The target is the DRBM domain of ribonuclease 3 from Roseburia hominis.

Target sequence: DSIGQLEILARRGYFSIPQYDFKETHDEDGNPVWNCKCSIKEKDTVTNGRSSSKKDAKKQAAYDMLTFVLE

Starting nanobody, numbered sequentially along the chain: EVQLVESGGGVVQPGGSLRLSCAASGFPIIIYTSYWYRQAAGIERELIASITFSGRTEYVDSVKGRFTISRDNSENTMYLQMNSLRAEDTGLYYCTARLRVLDVPPPDDNEYWGQGTLVTVSS

In silico complex, binder last:
């Protein structure tokens, strides 16, 4: 998955290990909504994922970061 | 350990179709930008199609609308669907995969090539 793929590239030395910061909010029905920011020390770009699942929010942020570093 | 193998080439009449495959082993093709090139006799090798990590595709004008690049991540394989083939499409078709990481110089082993598969379009 995107989290693992990004970590593999970091461990190969292309950039630092990605860091993930989470913030919980709630939707209009009171359900938790997770926001995850992905950052890499050497990069100015911070990506964000948003999902009812913490893991899926992380996957989305990682996918967008992969797109940024590979394209 | 790392290998790209093309298949699916053959002889076809004008207007026909072929589907080329590019099977990758030893690395996950999805994180590489993947390309199809072709080379006709006496002509420089030509880039004809590409697909990026996010699935964004580009084509040279001469094949646009007729050829479709795709991939199947579960099979670790990239494809080229060729429709409405013409005599000028005859040539040796190569797949290649290149890893490019933003702001990092490409290492010597960042690019892999297959051996090619022959496509002949003739009446």
């Amino acid at each position: 998955d995107s989290i693992g793929q990004l970590e593999i590239l970091a461990r190969r030395g292309y950039f630092s290990i990605p860091q993930y910061d989470f913030k919980e909010t709630h939707d209009e029905d009171g359900n938790p909504v997770w926001n995850c920011k992905c950052s890499i020390k050497e990069k100015d770009t911070v990506t964000n994922g948003r999902s009812s699942s913490k893991k899926d929010a992380k996957k989305q942020a990682a996918y967008d970061m992969l797109t940024f570093v590979l394209e | 350990e790392v290998q790209l193998v093309e298949s699916g080439g053959g002889v076809v009449q004008p207007g026909g179709s072929l589907r080329l495959s590019c099977a990758a082993s030893g690395f996950p093709i999805i994180i590489y930008t993947s390309y199809w090139y072709r080379q006709a006799a006496g002509i420089e090798r030509e880039l004809i199609a590409s697909i990026t990590f996010s699935g964004r595709t580009e084509y040279v004008d001469s094949v646009k609308g007729r050829f479709t690049i795709s991939r199947d991540n579960s099979e670790n394989t990239m494809y080229l669907q060729m429709n409405s083939l013409r005599a000028e499409d005859t040539g040796l078709y190569y797949c290649t995969a290149r890893l490019r990481v933003l702001d990092v110089p490409p290492p010597d082993d960042n690019e892999y090539w297959g051996q090619g598969t022959l496509v002949t379009v003739s009446s």

All structures and binding outcomes here are computed predictions, and none has been measured in an experiment.

What happens when the nanobody has leucine in place of Ile30 in CDR1 and arginine in place of Leu102 in CDR3?

Prediction: The modelled interaction gets stronger, and this candidate becomes the baseline. Arg102 keeps leucine's backbone hydrogen bonds to target Lys43 and Val69 and its packing against Phe68 and Val69, while adding a hydrogen bond to the Phe68 backbone. Leu30 gives up a faint contact with target Gln5, so the new bond is the likelier source of the gain.

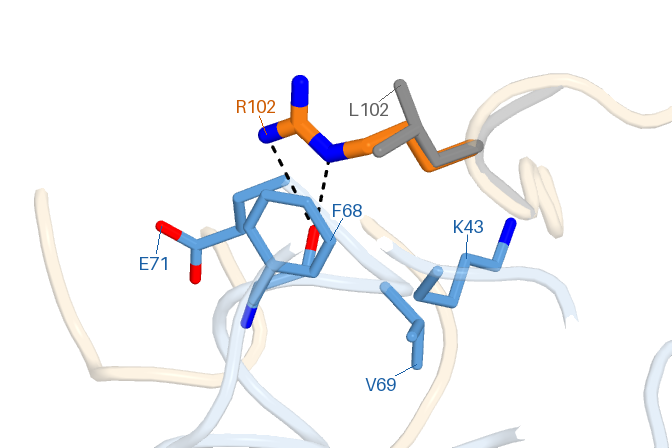
Arginine (orange) in place of Leu102 (gray), with target Lys43, Phe68, Val69 and Glu71 in blue. Dashes in these pictures mark polar contacts in a single prediction; the text follows the consensus of the predictions, so the two can differ.

What about methionine in place of Leu99 and lysine in place of Arg102, both in CDR3?

Prediction: The modelled interaction gets much weaker, so the baseline stays. Met99 still rests against target Tyr14 and also reaches Leu9. Lys102 retains the positive charge but loses the bond to the target's Phe68 backbone. Charge alone may be insufficient there, though either mutation could be responsible.

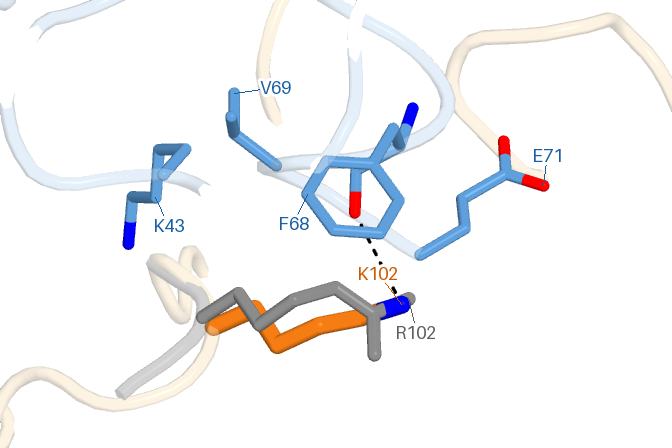
Lysine in place of Arg102, beside target Lys43, Phe68, Val69 and Glu71.

How does a candidate fare with isoleucine in place of Leu30, valine in place of Thr52, leucine in place of Arg102 and glycine in place of Asp103?

Prediction: Its modelled interaction is weaker, and it is dropped. In CDR2, Val52 lacks threonine's hydroxyl and loses the hydrogen bond to target Glu71, as does the backbone of binder Phe53. Leu102 forfeits the bond to target Phe68. These losses plausibly matter more than Ile30 and Gly103, which only graze the target.

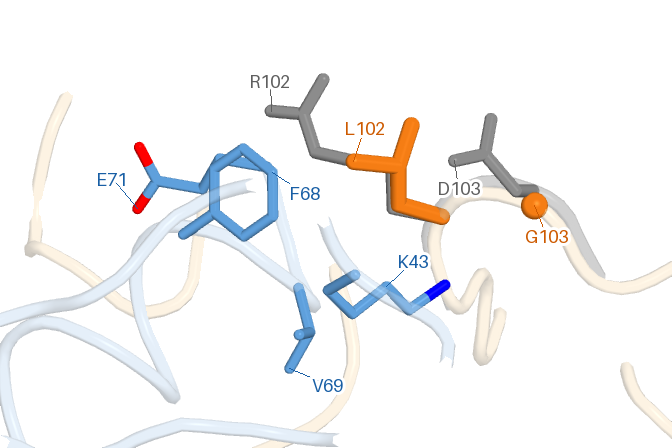
Leucine in place of Arg102 and glycine in place of Asp103, near target Lys43, Phe68 and Val69.

What follows from asparagine in place of Arg102 and serine in place of Asp103?

Prediction: A much weaker modelled interaction leaves the baseline unchanged. The short Asn102 keeps its backbone bonds but neither packs against target Phe68 nor bonds to it, suggesting that reach matters. Ser103, like the aspartate, makes only marginal contact. Binder Leu99 also loses its packing against target Tyr14.

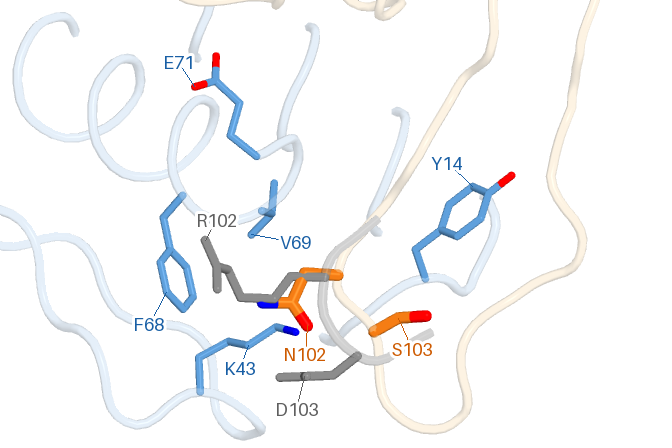
Asparagine in place of Arg102 and serine in place of Asp103, near target Tyr14, Lys43, Phe68 and Val69.

What if CDR2 carries arginine in place of Ser54 and lysine in place of Arg56?

Prediction: The modelled interaction weakens, and neither mutation is kept. Target Glu71 loses its salt bridge with position 56 and its hydrogen bonds with positions 52, 53 and 54. Arg54 bonds to the target's Thr67 backbone instead, and binder Arg100 gains a backbone bond to Glu71, but these apparently do not make up for the original network.

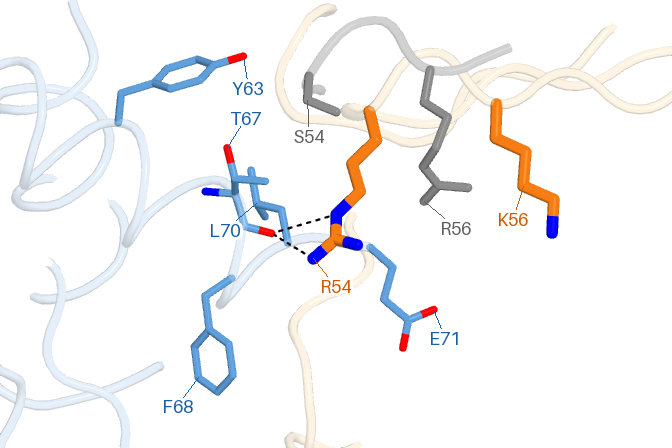
Arginine in place of Ser54 and lysine in place of Arg56, near target Tyr63, Thr67 and Glu71.

What comes of arginine in place of Thr52, lysine in place of Phe53, histidine in place of Arg100 and phenylalanine in place of Val104?

Prediction: The modelled interaction is far weaker, and the candidate is discarded. It has no reliable placement, so its contacts are unknown. In the baseline, Phe53 lies against target Tyr63, Leu66, Thr67 and Leu70. A charged lysine probably suits that largely hydrophobic helix face poorly, but the four mutations cannot be separated.

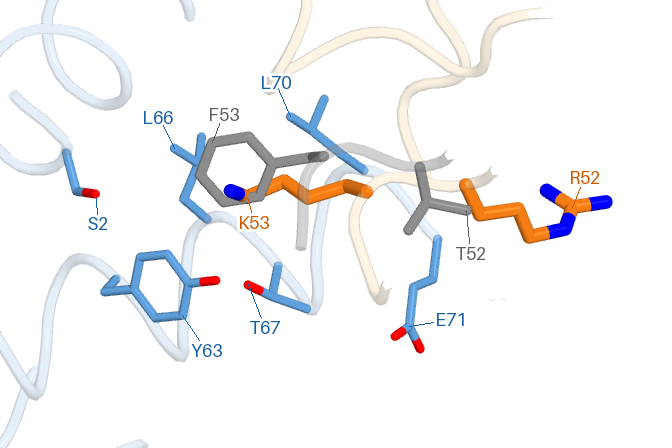
Lysine in place of Phe53 and arginine in place of Thr52, with target Tyr63, Leu66, Leu70 and Glu71.

How does CDR3 respond to glycine in place of Asp103 and serine in place of Pro107?

Prediction: The modelled interaction stays about the same, and the baseline is retained. Asp103 only brushes target Lys43, as Pro107 does target Tyr14. Both contacts disappear, which suggests that they contribute little here.

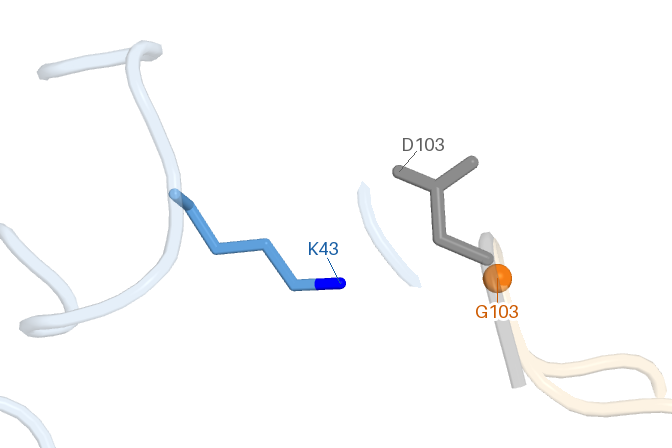
Glycine in place of Asp103, near target Lys43.

What is the effect of histidine in place of Arg56 and tyrosine in place of Pro107?

Prediction: Little changes in the strength of the modelled interaction, so the baseline stands. Neither new side chain holds a contact, and the salt bridge to target Glu71 goes, while binder Asn110 gains a hydrogen bond to target Tyr14. The bridge may be dispensable, or the new bond may offset its loss.

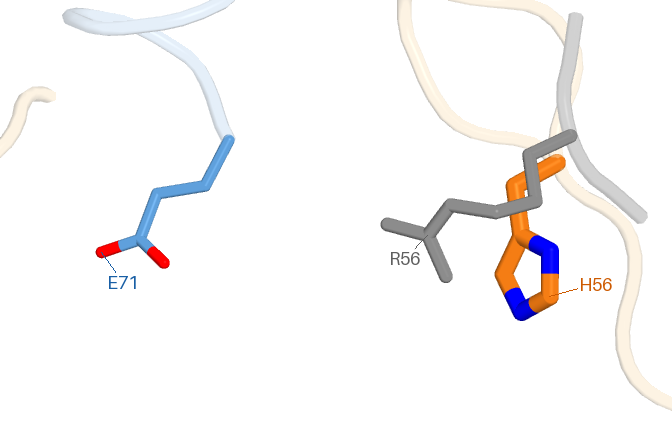
Histidine in place of Arg56, near target Glu71.

What about aspartate in place of Glu58 and leucine in place of Arg102?

Prediction: This pair weakens the modelled interaction and is not carried forward. Position 58, in CDR2, has no lasting target contact with either side chain. Leu102 preserves the packing and its own backbone bonds, but its side chain cannot donate a hydrogen bond to target Phe68. This supports the inference that arginine's polar tip is useful.

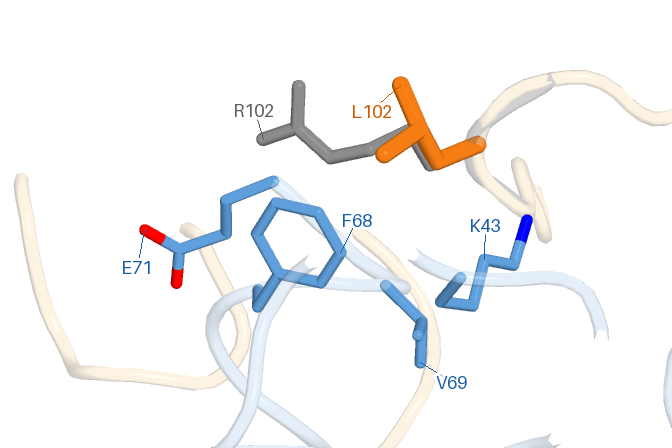
Leucine in place of Arg102, beside target Lys43, Phe68, Val69 and Glu71.

What happens with valine in place of Ile31, tyrosine in place of Phe53, tyrosine in place of Leu99 and glutamate in place of Val104?

Prediction: The modelled interaction gets much weaker, and the baseline stays. No dependable arrangement of the complex emerges. All four original residues provide nonpolar packing: Ile31 against target Gln5 and Leu70, Phe53 against the helix, and Leu99 and Val104 against target Tyr14. Added polarity or altered size could spoil these fits.

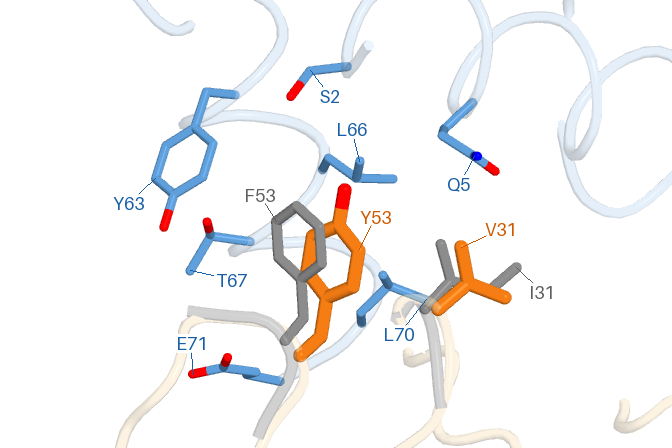
Tyrosine in place of Phe53 and valine in place of Ile31, overlaid on the baseline pose near target Gln5, Tyr63 and Leu70.

How does the nanobody fare with leucine in place of Val101, leucine in place of Arg102, arginine in place of Val104 and glycine in place of Glu111?

Prediction: With a far weaker modelled interaction, this candidate is set aside. Its position on the target is uncertain. In the baseline, both valines touch target Tyr14, Val101 also meets target Phe15, and Glu111 has no stable contact. Earlier candidates with Leu102 lose less, so larger residues at the valine positions may add to the damage.

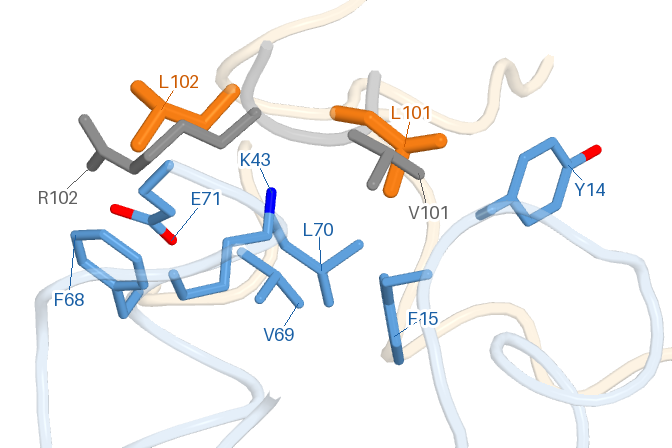
Leucine in place of both Arg102 and Val101, with target Tyr14, Phe15, Phe68 and Val69.

What results from leucine in place of Ile31, serine in place of Arg56, lysine in place of Arg100 and lysine in place of Val101?

Prediction: The modelled interaction weakens sharply, and none of the mutations is kept. The complex is too uncertain for new contacts to be read. One suspect is Lys101, which puts a charge where valine meets the target's aromatic Tyr14 and Phe15, although the other mutations may contribute.

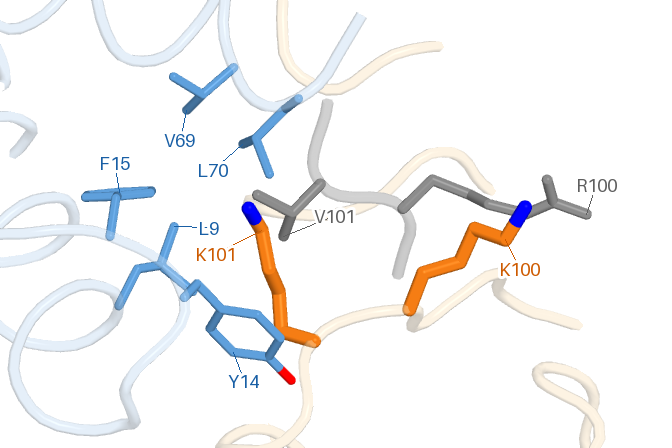
Lysine in place of both Val101 and Arg100, overlaid on the baseline pose near target Tyr14, Phe15, Val69 and Leu70.

What if a candidate has leucine in place of Ile29, isoleucine in place of Leu30, serine in place of Pro107 and arginine in place of Asp108?

Prediction: The modelled interaction strengthens, and all four mutations enter the baseline. The contacts do not explain why. Ile30 grazes target Gln5, and the other three residues make no persistent contact. Binder Asn110 gains a hydrogen bond to target Tyr14, but that bond also appears in an earlier candidate with no net benefit.

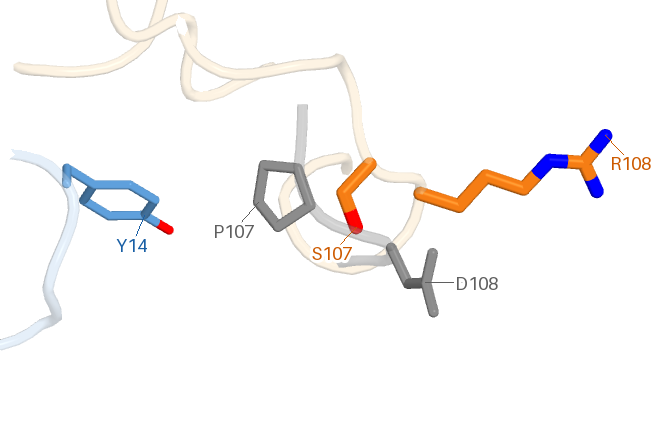
Serine in place of Pro107 and arginine in place of Asp108, near target Tyr14.

What comes of lysine in place of Gly55, serine in place of Arg56, isoleucine in place of Leu99 and lysine in place of Arg102?

Prediction: The modelled interaction becomes much weaker, so the baseline holds. Lys102 bonds to the backbones of target Thr67 and Phe68 but loses target Lys43, while Ile99 adds packing against target Leu9. Lys55 makes no lasting contact. Target Glu71 gains backbone bonds but loses the salt bridge and several original CDR2 hydrogen bonds. That rearrangement may outweigh the added contacts.

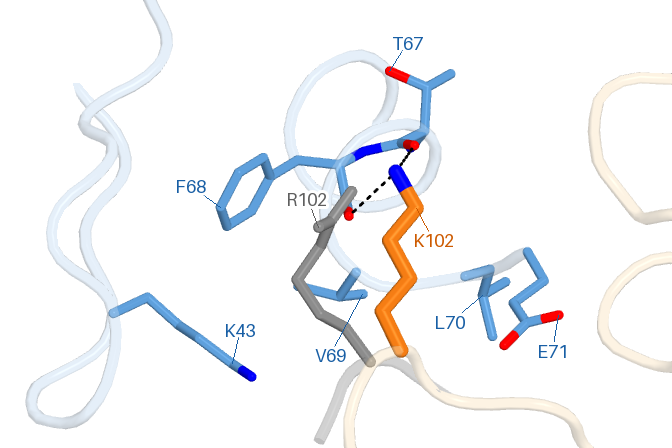
Lysine in place of Arg102, with target Lys43, Thr67, Phe68 and Val69.

What is the effect of glutamate in place of Thr52 and phenylalanine in place of Leu99?

Prediction: A large weakening of the modelled interaction rules this candidate out. Phe99 keeps target Tyr14 and also reaches Leu9 and Leu70, but binder positions 52, 53 and 54 all lose their hydrogen bonds to target Glu71. Repulsion between the two glutamates is a plausible cause, though Phe99 may share the blame.

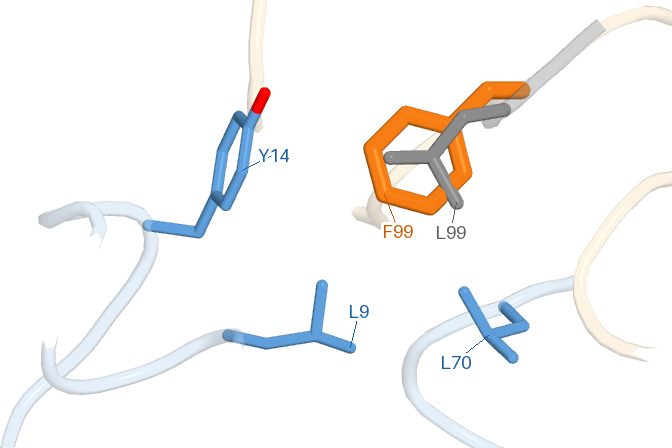
Phenylalanine in place of Leu99, beside target Leu9, Tyr14 and Leu70.

How does CDR3 respond to asparagine in place of Val101 and phenylalanine in place of Val104?

Prediction: The modelled interaction is much weaker, and both valines stay. Their packing around target Tyr14 and Phe15 dwindles to glancing contacts, and binder Arg102 loses its backbone bond to target Lys43. Polar asparagine, bulky phenylalanine or both may keep the loop from settling against the target.

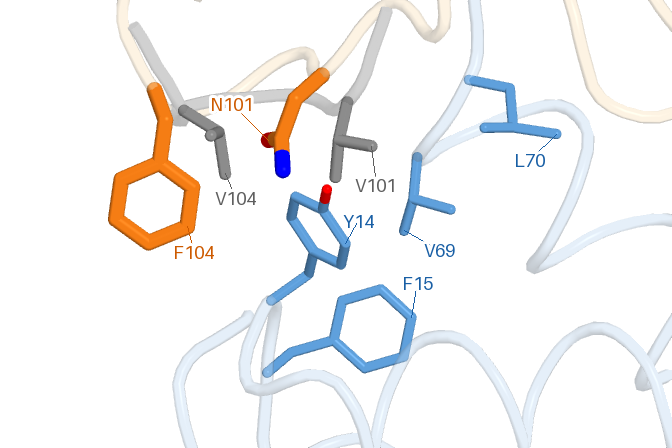
Asparagine in place of Val101 and phenylalanine in place of Val104, near target Tyr14, Phe15 and Val69.

What happens with glycine in place of Asp103 and glutamate in place of Asn110?

Prediction: A stronger modelled interaction makes this candidate the baseline. Glu110, in CDR3, keeps the hydrogen bond to target Tyr14 and adds a salt bridge to target Arg12. Binder Arg108 now bonds to the Arg12 backbone and engages Tyr14 through packing and a backbone bond. Gly103 gives up the salt bridge that aspartate makes with target Lys43 in the preceding baseline. Since Gly103 appears earlier without a gain, Glu110 is the likelier contributor.

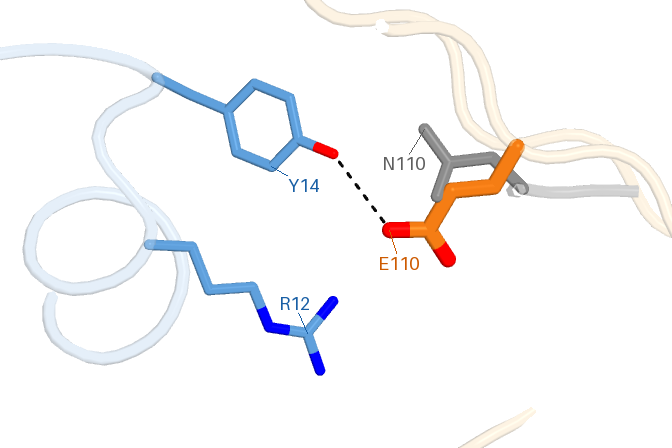
Glutamate in place of Asn110, beside target Arg12 and Tyr14.

What about glutamine in place of Arg102 and isoleucine in place of Arg108?

Prediction: The modelled interaction gets far weaker, so both arginines are retained. Gln102 keeps its packing but misses the bond to the target's Phe68 backbone, and Ile108 loses hold of target Arg12 and Tyr14. Arginine's ability to reach and bond to backbone carbonyls may matter at either site or both.

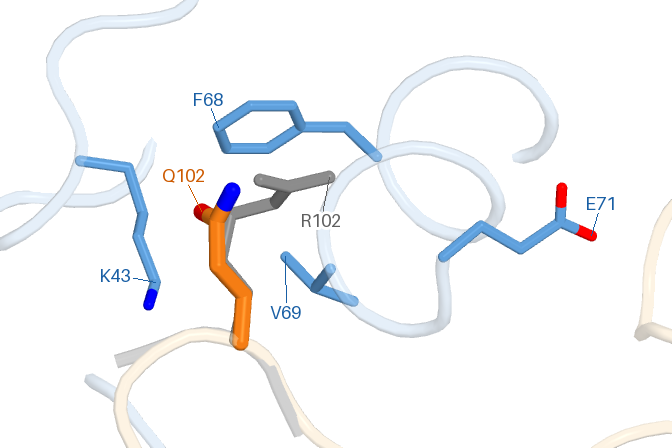
Glutamine in place of Arg102, beside target Lys43, Phe68, Val69 and Glu71.

Which design comes out best overall?

It has leucine in place of Ile29, arginine in place of Leu102, glycine in place of Asp103, serine in place of Pro107, arginine in place of Asp108 and glutamate in place of Asn110, with position 30 back to isoleucine. Its modelled interaction is far stronger than the starting nanobody's, and the interface is predicted with moderate confidence.

Final sequence: EVQLVESGGGVVQPGGSLRLSCAASGFPLIIYTSYWYRQAAGIERELIASITFSGRTEYVDSVKGRFTISRDNSENTMYLQMNSLRAEDTGLYYCTARLRVRGVPPSRDEEYWGQGTLVTVSS

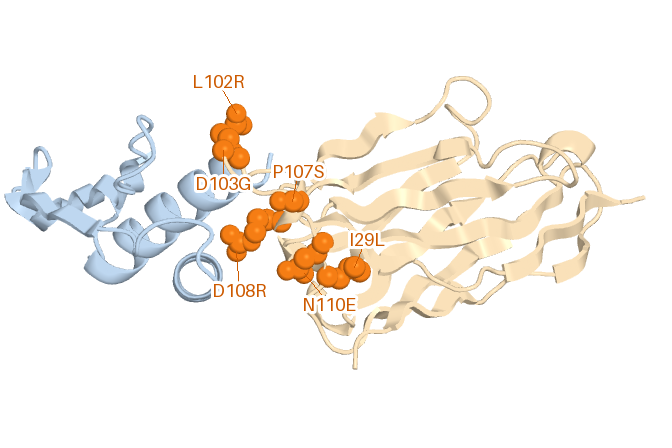
The final complex, with the target pale blue, the binder pale orange and side chains that differ from the start as orange spheres.

What does this target want from a binder?

The predictions favor nonpolar packing at two patches: binder Ile31 and Phe53 against the helical surface around target Leu70, and aliphatic Leu99, Val101 and Val104 around target Tyr14. They also favor the small hydroxyl side chains of Thr52 and Ser54 facing target Glu71, Arg102 reaching the target's Phe68 backbone, and Arg108 with Glu110 beside target Arg12 and Tyr14. Binder positions 56, 103 and 107 appear more tolerant.

Because every candidate combines mutations, the cautions are inferences. The predictions argue against charge or extra bulk in the nonpolar patches, long charged residues at 52 or 54, and replacing Arg102, even with lysine. Candidates that add contacts while disrupting the hydrogen bonds around target Glu71 are consistently predicted to bind more weakly.